# Editing a nanobody against an LmbE family protein

The starting design is a nanobody modelled against an LmbE family protein from Burkholderiales, where it sits across a helix and the neighbouring strands and loops.

Target sequence: MDFVTTAERAATVAAPPRTRHIAGAGTPADVWQSWLARMGVTRHTSPPWLTPAQRLVVVAPHPDDEVLACGGLLHGHLARGGEALVVAVTDGEASHPGDPEWPAPRLAEQRRAESAAGLLRLSAGRALPVLRLGVPDGRVMRYAPRLQATLEALLQPGDVALTTWRWDGHPDHEACGAATVAAAARQGCTVAEAPVWMWHWADTRDPLIPWARLCAVPVAPDSAACKRHALALHATQRTPRAGGLPPILEEAILQRAEWGAEYFFVEP

Starting nanobody: EVQLVESGGGLVQPGRSLTLSCAASGFTISNVLMGWYRQAPGKQRELVAAILRFYIRYADSVKGRFTISRDNAKNSIYLQMNSLRPEDTALYYCAANLIDYNKEYWGQGTQVTVSS

In silico complex, binder last:
Amino acid sequence: MDFVTTAERAATVAAPPRTRHIAGAGTPADVWQSWLARMGVTRHTSPPWLTPAQRLVVVAPHPDDEVLACGGLLHGHLARGGEALVVAVTDGEASHPGDPEWPAPRLAEQRRAESAAGLLRLSAGRALPVLRLGVPDGRVMRYAPRLQATLEALLQPGDVALTTWRWDGHPDHEACGAATVAAAARQGCTVAEAPVWMWHWADTRDPLIPWARLCAVPVAPDSAACKRHALALHATQRTPRAGGLPPILEEAILQRAEWGAEYFFVEP
Amino acid sequence: EVQLVESGGGLVQPGRSLTLSCAASGFTISNVLMGWYRQAPGKQRELVAAILRFYIRYADSVKGRFTISRDNAKNSIYLQMNSLRPEDTALYYCAANLIDYNKEYWGQGTQVTVSS
Repeated sequence: MDFVTTAERAATVAAPPRTRHIAGAGTPADVWQSWLARMGVTRHTSPPWLTPAQRLVVVAPHPDDEVLACGGLLHGHLARGGEALVVAVTDGEASHPGDPEWPAPRLAEQRRAESAAGLLRLSAGRALPVLRLGVPDGRVMRYAPRLQATLEALLQPGDVALTTWRWDGHPDHEACGAATVAAAARQGCTVAEAPVWMWHWADTRDPLIPWARLCAVPVAPDSAACKRHALALHATQRTPRAGGLPPILEEAILQRAEWGAEYFFVEP
Repeated sequence: EVQLVESGGGLVQPGRSLTLSCAASGFTISNVLMGWYRQAPGKQRELVAAILRFYIRYADSVKGRFTISRDNAKNSIYLQMNSLRPEDTALYYCAANLIDYNKEYWGQGTQVTVSS
């Protein structure tokens, strides 16, 4: 096993994009779909970087990220007899700040239950272990060395590690991305990085995003149905919040989840 | 204060067995990533076995021969090492990755020597 090569290749590939602000309505989903079709993103019904013999290790910053990033891929992998592990980094307890109905301990408990229900639907009776790390929501960067060390102990040579993109814009997503890439390099694992918030802040044709490394994995109809059902079970994220705040999962994100494909940055 | 104390190392003949123990104090091990690591002369330190709640991982070189276990009542982890080989000779360390403290802890190590 060569612990050095993956991290060194990841470290030399790209500088971060210049602008990563999650603000406003974002780029419309139909603009993205038109542009992705014209750009000719490589599509993999059976991605060469994930075979049924490999264990898929999903590192999710918050409850729902495992469904948003790769719910279709995860369902399909389990249906083909593949093994997987979900590493839940935080319990997402900071999504309703100041809400008298949702103090952080209660919200953590509720979001753990929502994630468990959603993952039960995605697993469809197959084994899907979940390890909850309890890192405080919103502070993953502070705990990055402990997260990386934990991931190094959990990953095995030949695993495929999947997480949120290291330049995704959300600090917890970026911290999970960076820690996972580093741990995978040490263990000789392949890494796939899902953009979740990139679609919101990026413009089409942004020259600093490594579009050449982006691939699409089509989501079969059965997998898409399971993904949609799992997202619906994250009720706290889909309803308005106190003080007139909109749901965390607004229409644009939900529309992107219905695209019929999932997108990943992968090393060649 | 957090402490990890290993015991059970020694000199053994090939094919024999040893049990290593690691007693933890200053924290409760039940939800902490615990592990056994080893370092042979001239080699990098490597994971031997790890345990976090229900999850257990072994290095390929020891799978089927070594068993990690946890006793929450004694706040200890163990490594049962069967069918020992000369290449298992190393200094064995107990380690804990305490996310709550944002820190890792290591024991002093216990020597295992497998020799005819």

Numbering runs sequentially along each chain, without an antibody scheme. The binder's CDR1 rests on target Thr150 and Ala153, CDR2 covers a hydrophobic patch around target Leu131 and Leu154, and CDR3 meets the helix near target Arg146. Every structure and binding effect described here is computed rather than measured. Each step edits the parent sequence, meaning the best design so far.

## Step 1: Phe54→Tyr

What does Phe54→Tyr do in CDR2?

Result: Predicted binding is much weaker. Phe54 lies against target Pro129, Val130 and Leu131, whereas the variant cannot be placed reliably. The added hydroxyl may be hard to accommodate on this nonpolar surface.

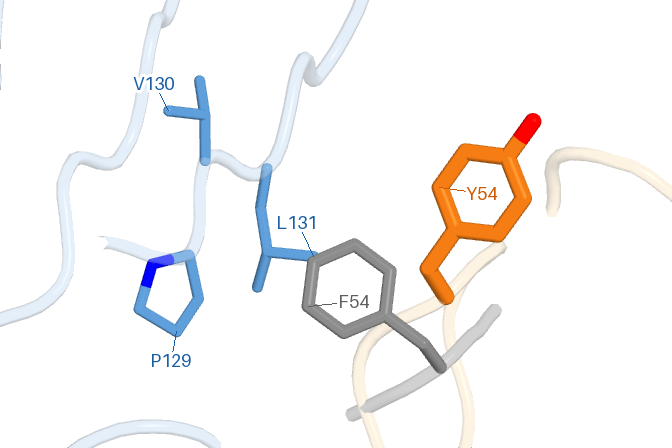
Phe54→Tyr, with the old side chain in gray, the new one in orange and target Pro129, Val130 and Leu131 in blue. The close-ups each come from a single predicted structure, whose polar contacts are dashed; some don't hold up in repeat predictions, and the text doesn't count them.

## Step 2: Tyr55→Glu, Asn97→Leu, Ile99→Leu, Asn102→Asp

How do these CDR2 and CDR3 edits fare together?

Result: Predicted affinity is far lower, and the binding position is uncertain. Tyr55 normally covers target Leu85, Leu131 and Leu154, while Asn97 hydrogen-bonds to target Arg146 and Thr150. A charge among leucines or the loss of those bonds could be costly, but neither is tested alone.

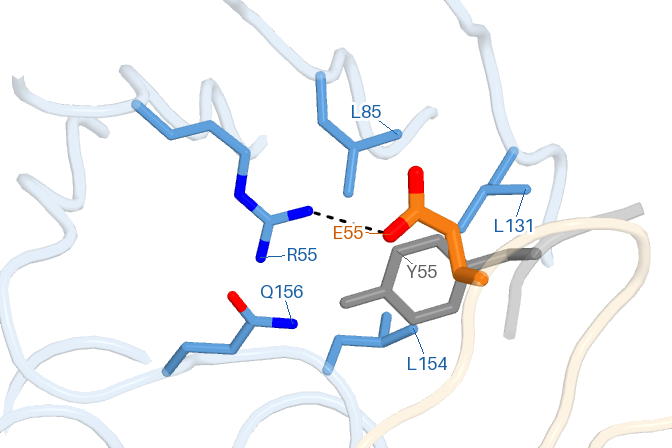
Tyr55→Glu near target Arg55, Leu85, Leu131 and Leu154.

## Step 3: Tyr55→Trp, Arg57→Ile, Asn97→Asp, Asn102→Val

What follows from this mostly hydrophobic set?

Result: The variant has much weaker predicted binding and no dependable pose. In the parent sequence, Tyr55, Arg57, Asn97 and Asn102 all hydrogen-bond to the target backbone. Isoleucine and valine side chains cannot do so, which may be part of the cause.

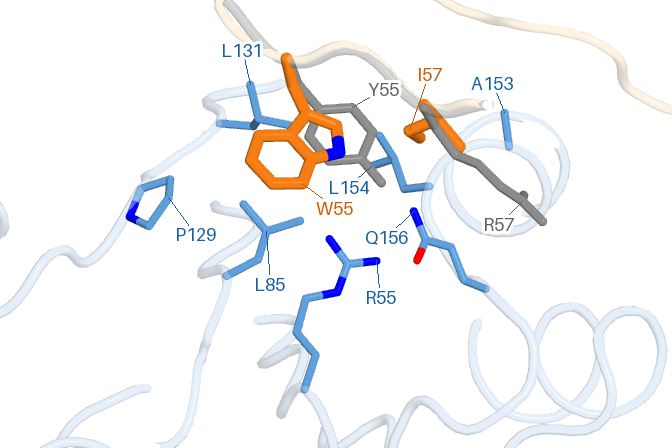
Tyr55→Trp and Arg57→Ile overlaid on the parent pose, near target Arg55, Leu154 and Gln156.

## Step 4: Arg53→Tyr, Tyr55→Asp, Arg57→Asn, Lys103→Val

What happens when these edits make the loops less positive?

Result: Binding is predicted to be far weaker, with no clear placement. Binder Arg53 and Lys103 have little contact to lose, so replacing the Tyr55 ring with a short acid is a plausible cause, though the edits cannot be separated.

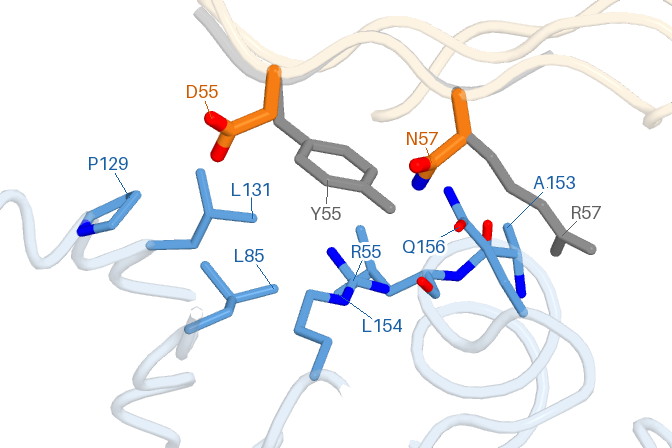
Tyr55→Asp and Arg57→Asn overlaid on the parent pose, near target Leu131, Leu154 and Gln156.

## Step 5: Glu104→Lys

What does the charge reversal Glu104→Lys do in CDR3?

Result: Predicted affinity is lower, so the starting design remains the parent sequence. Glu104 forms a salt bridge with target Arg146. Lysine would probably repel that arginine, although the variant's structure is too uncertain to show this.

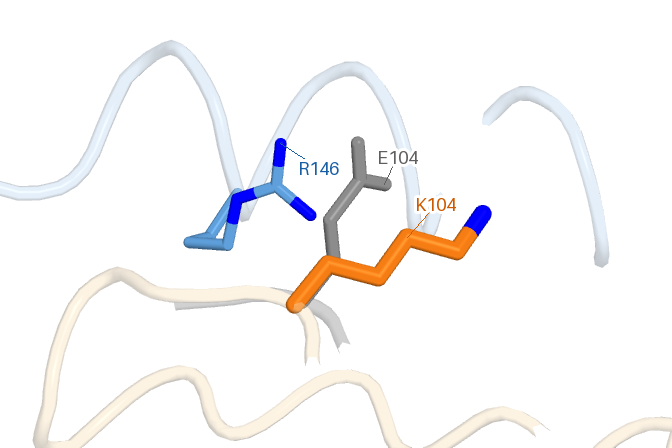
Glu104→Lys beside target Arg146.

## Step 6: Arg57→Asn

How does Arg57→Asn fare alone in CDR2?

Result: Predicted binding is much stronger, and the edit is carried forward. Arginine hydrogen-bonds to the backbone of target Glu152 and Leu155. Asparagine bonds to the backbone of target Ala153 and Leu155, and also to Gln156.

Elsewhere, binder Ile99 gains packing against target Leu133, Arg146 and Leu147, while binder Asn97 loses a hydrogen bond to Arg146. The shorter amide may let the nanobody settle more snugly. This also suggests that the other edits caused the loss in step 4.

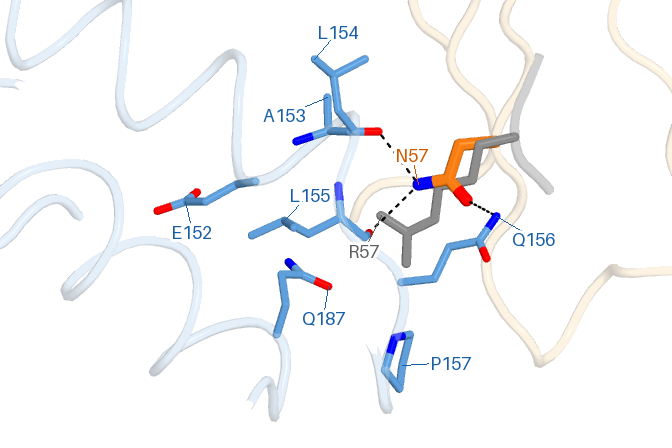
Arg57→Asn near target Glu152, Ala153, Leu155 and Gln156.

## Step 7: Leu33→Val

What is the effect of Leu33→Val in CDR1?

Result: Predicted affinity is much lower, and no reliable complex emerges. Leu33 rests on Thr150 and Ala153 of the target helix. Valine is also hydrophobic, but it branches earlier and may not reach them.

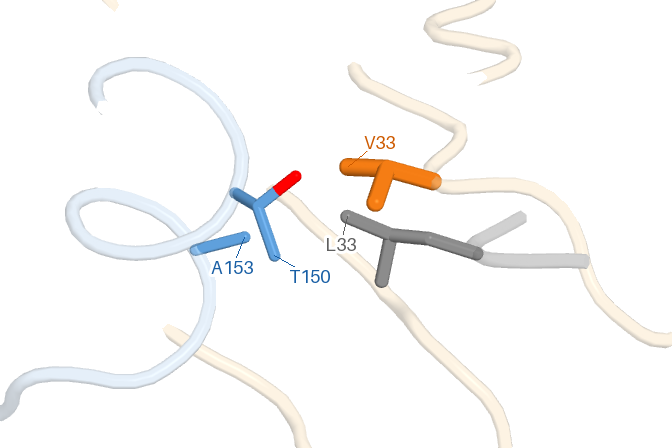
Leu33→Val beside target Thr150 and Ala153.

## Step 8: Leu52→Glu, Lys103→Asp

How does the design respond to acids at these positions?

Result: The pair gives far weaker predicted binding and an unresolved pose. Leu52 touches target Leu131, while Lys103 only grazes target Arg146. Placing a charge against the hydrophobic patch seems the likelier problem.

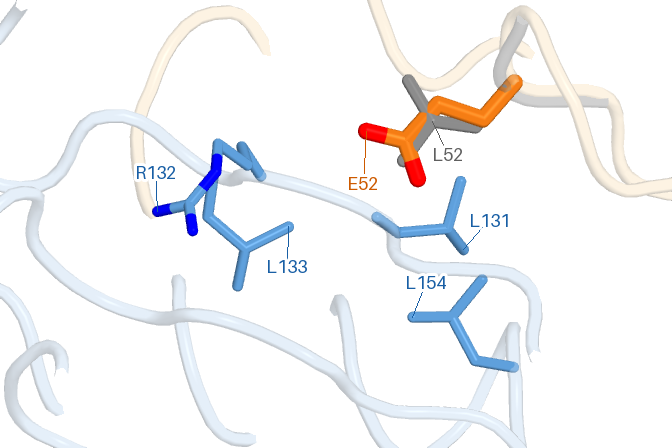
Leu52→Glu overlaid on the parent pose, near target Leu131, Leu133 and Leu154.

## Step 9: Tyr55→Phe, Asn57→Arg, Ile99→Leu, Tyr101→Arg

What comes of pairing conservative swaps with arginines?

Result: Affinity is predicted to be much lower. Lacking the hydroxyl, Phe55 loses the hydrogen bonds to target Arg55 and the Leu154 backbone, and touches only Leu154. Leu99 keeps only target Arg146 from isoleucine's broad contact surface.

Arg57 again reaches the target Glu152 backbone and adds a bond to Gln187, while Arg101 finds no steady partner. The thinner packing probably contributes, but so may undoing step 6.

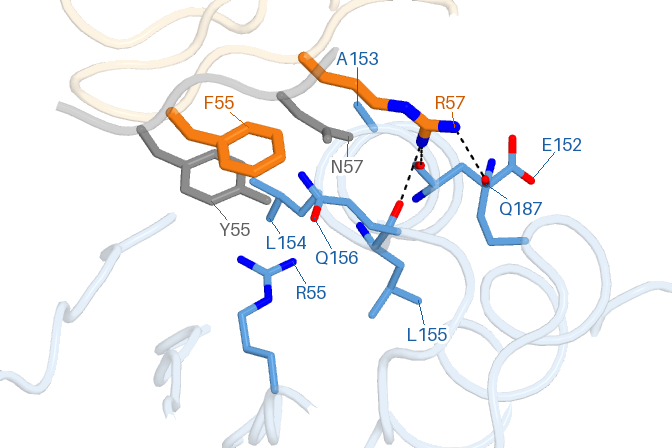
Tyr55→Phe and Asn57→Arg near target Arg55, Glu152, Leu154 and Gln187.

## Step 10: Phe54→Val, Tyr55→Trp, Asp100→Met, Lys103→Ser

What if the CDR2 aromatics change size alongside edits in CDR3?

Result: Predicted binding is far weaker, and the variant's position is in doubt. Valine may cover too little of target Pro129 to Leu131, and tryptophan lacks the Tyr55 hydroxyl. Replacing Asp100, which lies against target Gly134, could also matter.

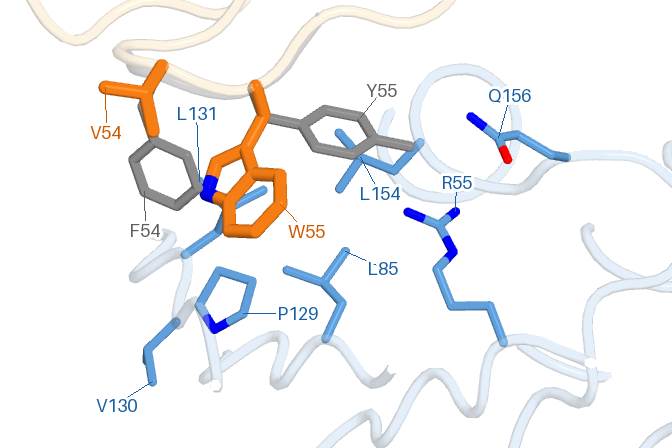
Phe54→Val and Tyr55→Trp overlaid on the parent pose, near target Arg55, Pro129 and Leu131.

## Step 11: Asn102→Trp

What does Asn102→Trp do in CDR3?

Result: Much lower predicted affinity follows, without a trustworthy pose. Asn102 hydrogen-bonds to the backbone of target Arg142 and leans on Tyr143. A bulky indole probably cannot reproduce that close polar fit.

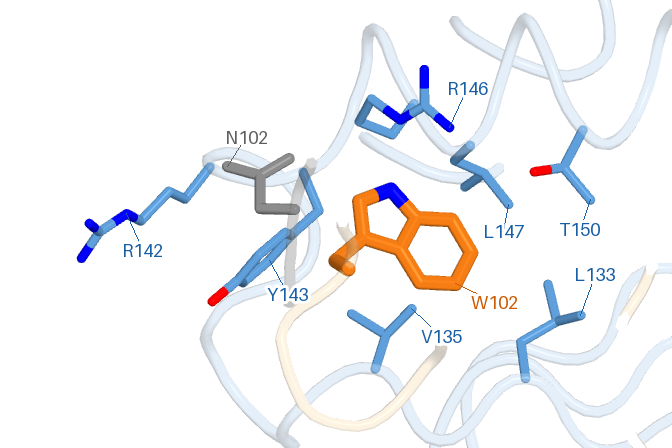
Asn102→Trp near target Arg142, Tyr143 and Arg146.

## Step 12: Tyr101→Glu, Lys103→Leu

How do these edits at the edge of the interface fare?

Result: Predicted binding is stronger, and both join the parent sequence. Before and after, binder position 101 only brushes target Tyr143, and position 103 only brushes Arg146, so the contacts do not explain the gain. A more negative CDR3 might suit the nearby target arginines.

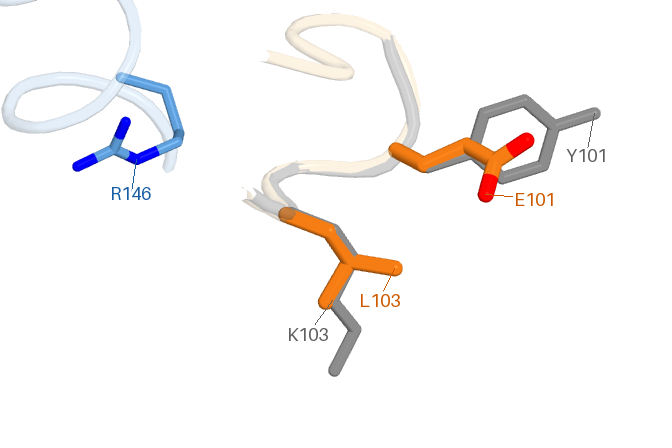
Tyr101→Glu and Lys103→Leu near target Arg146.

## Step 13: Asn102→Asp

What happens when Asn102→Asp turns an amide into an acid?

Result: Predicted affinity is far lower. Asp102 stays against target Tyr143 and gains a salt bridge with Arg146, but loses the hydrogen bond to the Arg142 backbone. Asparagine can donate a hydrogen bond where a carboxylate cannot, and here that appears to matter more than the charge pair.

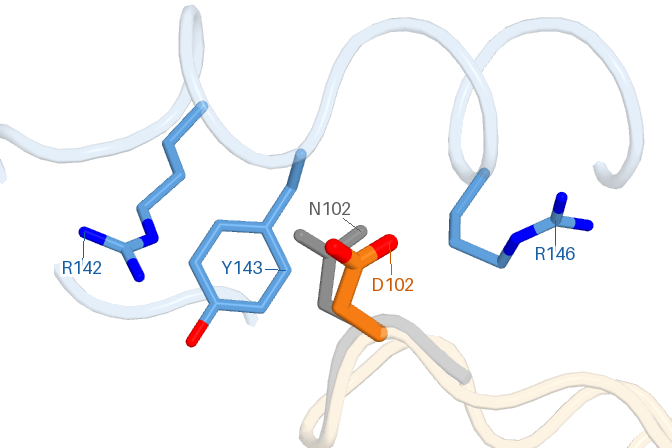
Asn102→Asp beside target Arg142, Tyr143 and Arg146.

## Step 14: Ile29→Val, Ser30→Glu, Asn97→Glu, Asp100→Gln

What do these CDR1 and CDR3 edits do together?

Result: Predicted affinity is higher, and all four are kept. Glu97 trades asparagine's hydrogen bond to target Thr150 for a salt bridge with Arg146. Gln100 stays against target Gly134 and adds a hydrogen bond to the Leu133 backbone.

Binder Ile99 loses touch with target Thr150, and binder positions 29 and 30 make no lasting contact in either design. The new CDR3 bonds are the likeliest explanation, though no edit is isolated.

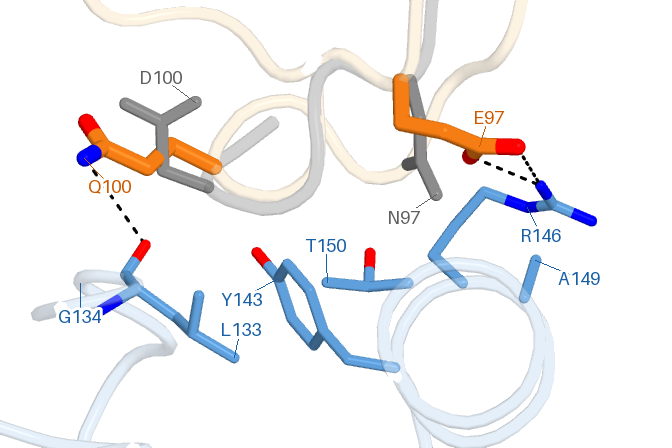
Asn97→Glu and Asp100→Gln near target Leu133, Gly134, Arg146 and Thr150.

## Step 15: Leu52→Ile, Phe54→Val, Tyr55→Lys, Glu97→Tyr

What if CDR2 is reshaped and an aromatic enters CDR3?

Result: The set makes predicted binding much weaker and leaves the pose unsettled. It removes the binder rings around target Leu131 and the Glu97 charge that pairs with target Arg146. Either loss could contribute.

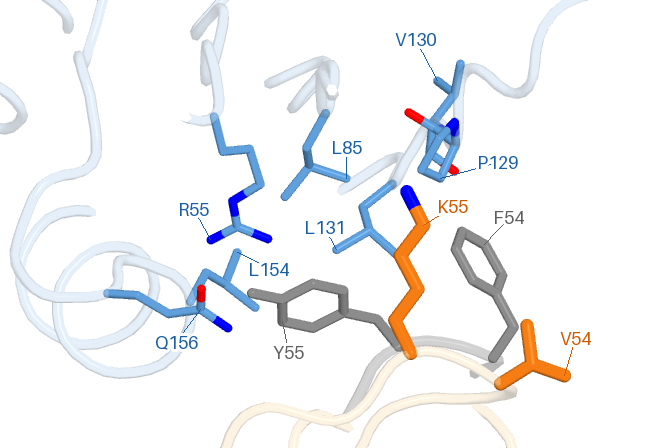
Phe54→Val and Tyr55→Lys overlaid on the parent pose, near target Arg55, Leu131 and Leu154.

## Step 16: Asn57→Arg, Glu97→Asn, Gln100→Glu, Leu103→Lys

How do three starting residues fare alongside glutamate at position 100?

Result: Binding is predicted to be far weaker. Arg57 hydrogen-bonds to target Glu152, Leu155 and Gln187, and Asn97 swaps the salt bridge for hydrogen bonds to target Arg146 and Thr150. Glu100 leaves target Leu133 and Gly134, while position 103 stays peripheral.

Binder Leu52 also loses target Leu131, and binder Ile99 loses target Leu133 and Arg146. This partly mirrors step 6, suggesting that Arg57 shares the responsibility.

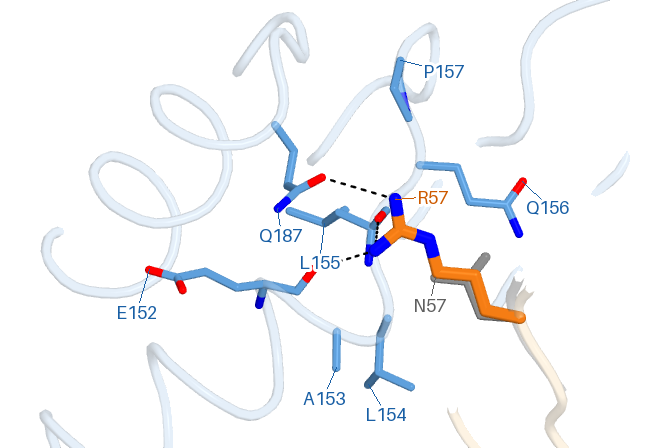
Asn57→Arg near target Glu152, Leu155, Gln156 and Gln187.

## What does this target want from a binder?

The best design comes from step 14, with a confidently modelled interface and much stronger predicted binding than the start. It carries Ile29→Val, Ser30→Glu, Arg57→Asn, Asn97→Glu, Asp100→Gln, Tyr101→Glu and Lys103→Leu.

Final nanobody: EVQLVESGGGLVQPGRSLTLSCAASGFTVENVLMGWYRQAPGKQRELVAAILRFYINYADSVKGRFTISRDNAKNSIYLQMNSLRPEDTALYYCAAELIQENLEYWGQGTQVTVSS

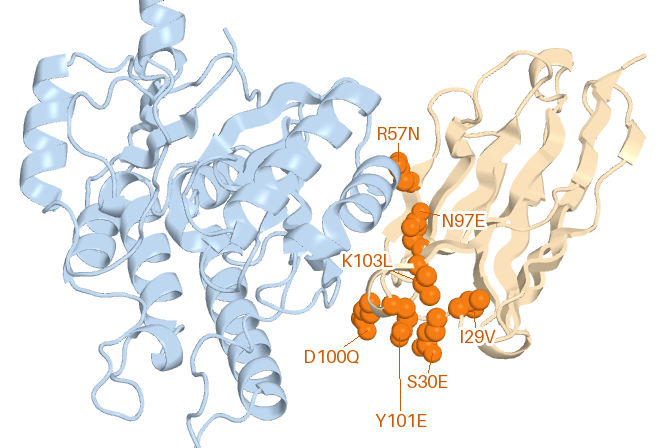
The final complex, with the target in pale blue, the binder in pale orange and side chains that differ from the start as orange spheres.

In CDR2, the predictions favor hydrophobic Leu52, Phe54 and Tyr55 around target Leu131, with the tyrosine also supplying hydrogen bonds. The clearest single gain is a short amide at binder position 57, next to target Ala153 to Gln156. In CDR1, leucine is favored over the shorter valine at position 33.

In CDR3, they favor Ile99 for broad nonpolar packing, the amides Gln100 and Asn102 for bonds to the target backbone, and the acids Glu97 and Glu104 beside target Arg146. Support for binder positions 52, 55, 97, 99 and 100 comes only from combined edits and is less certain.

The predictions argue against charges on the hydrophobic patch and, in the binder, against tyrosine at 54, arginine at 57, tryptophan or aspartate at 102, and lysine at 104. An extra salt bridge need not raise predicted affinity when it replaces a well-placed hydrogen bond to the target backbone.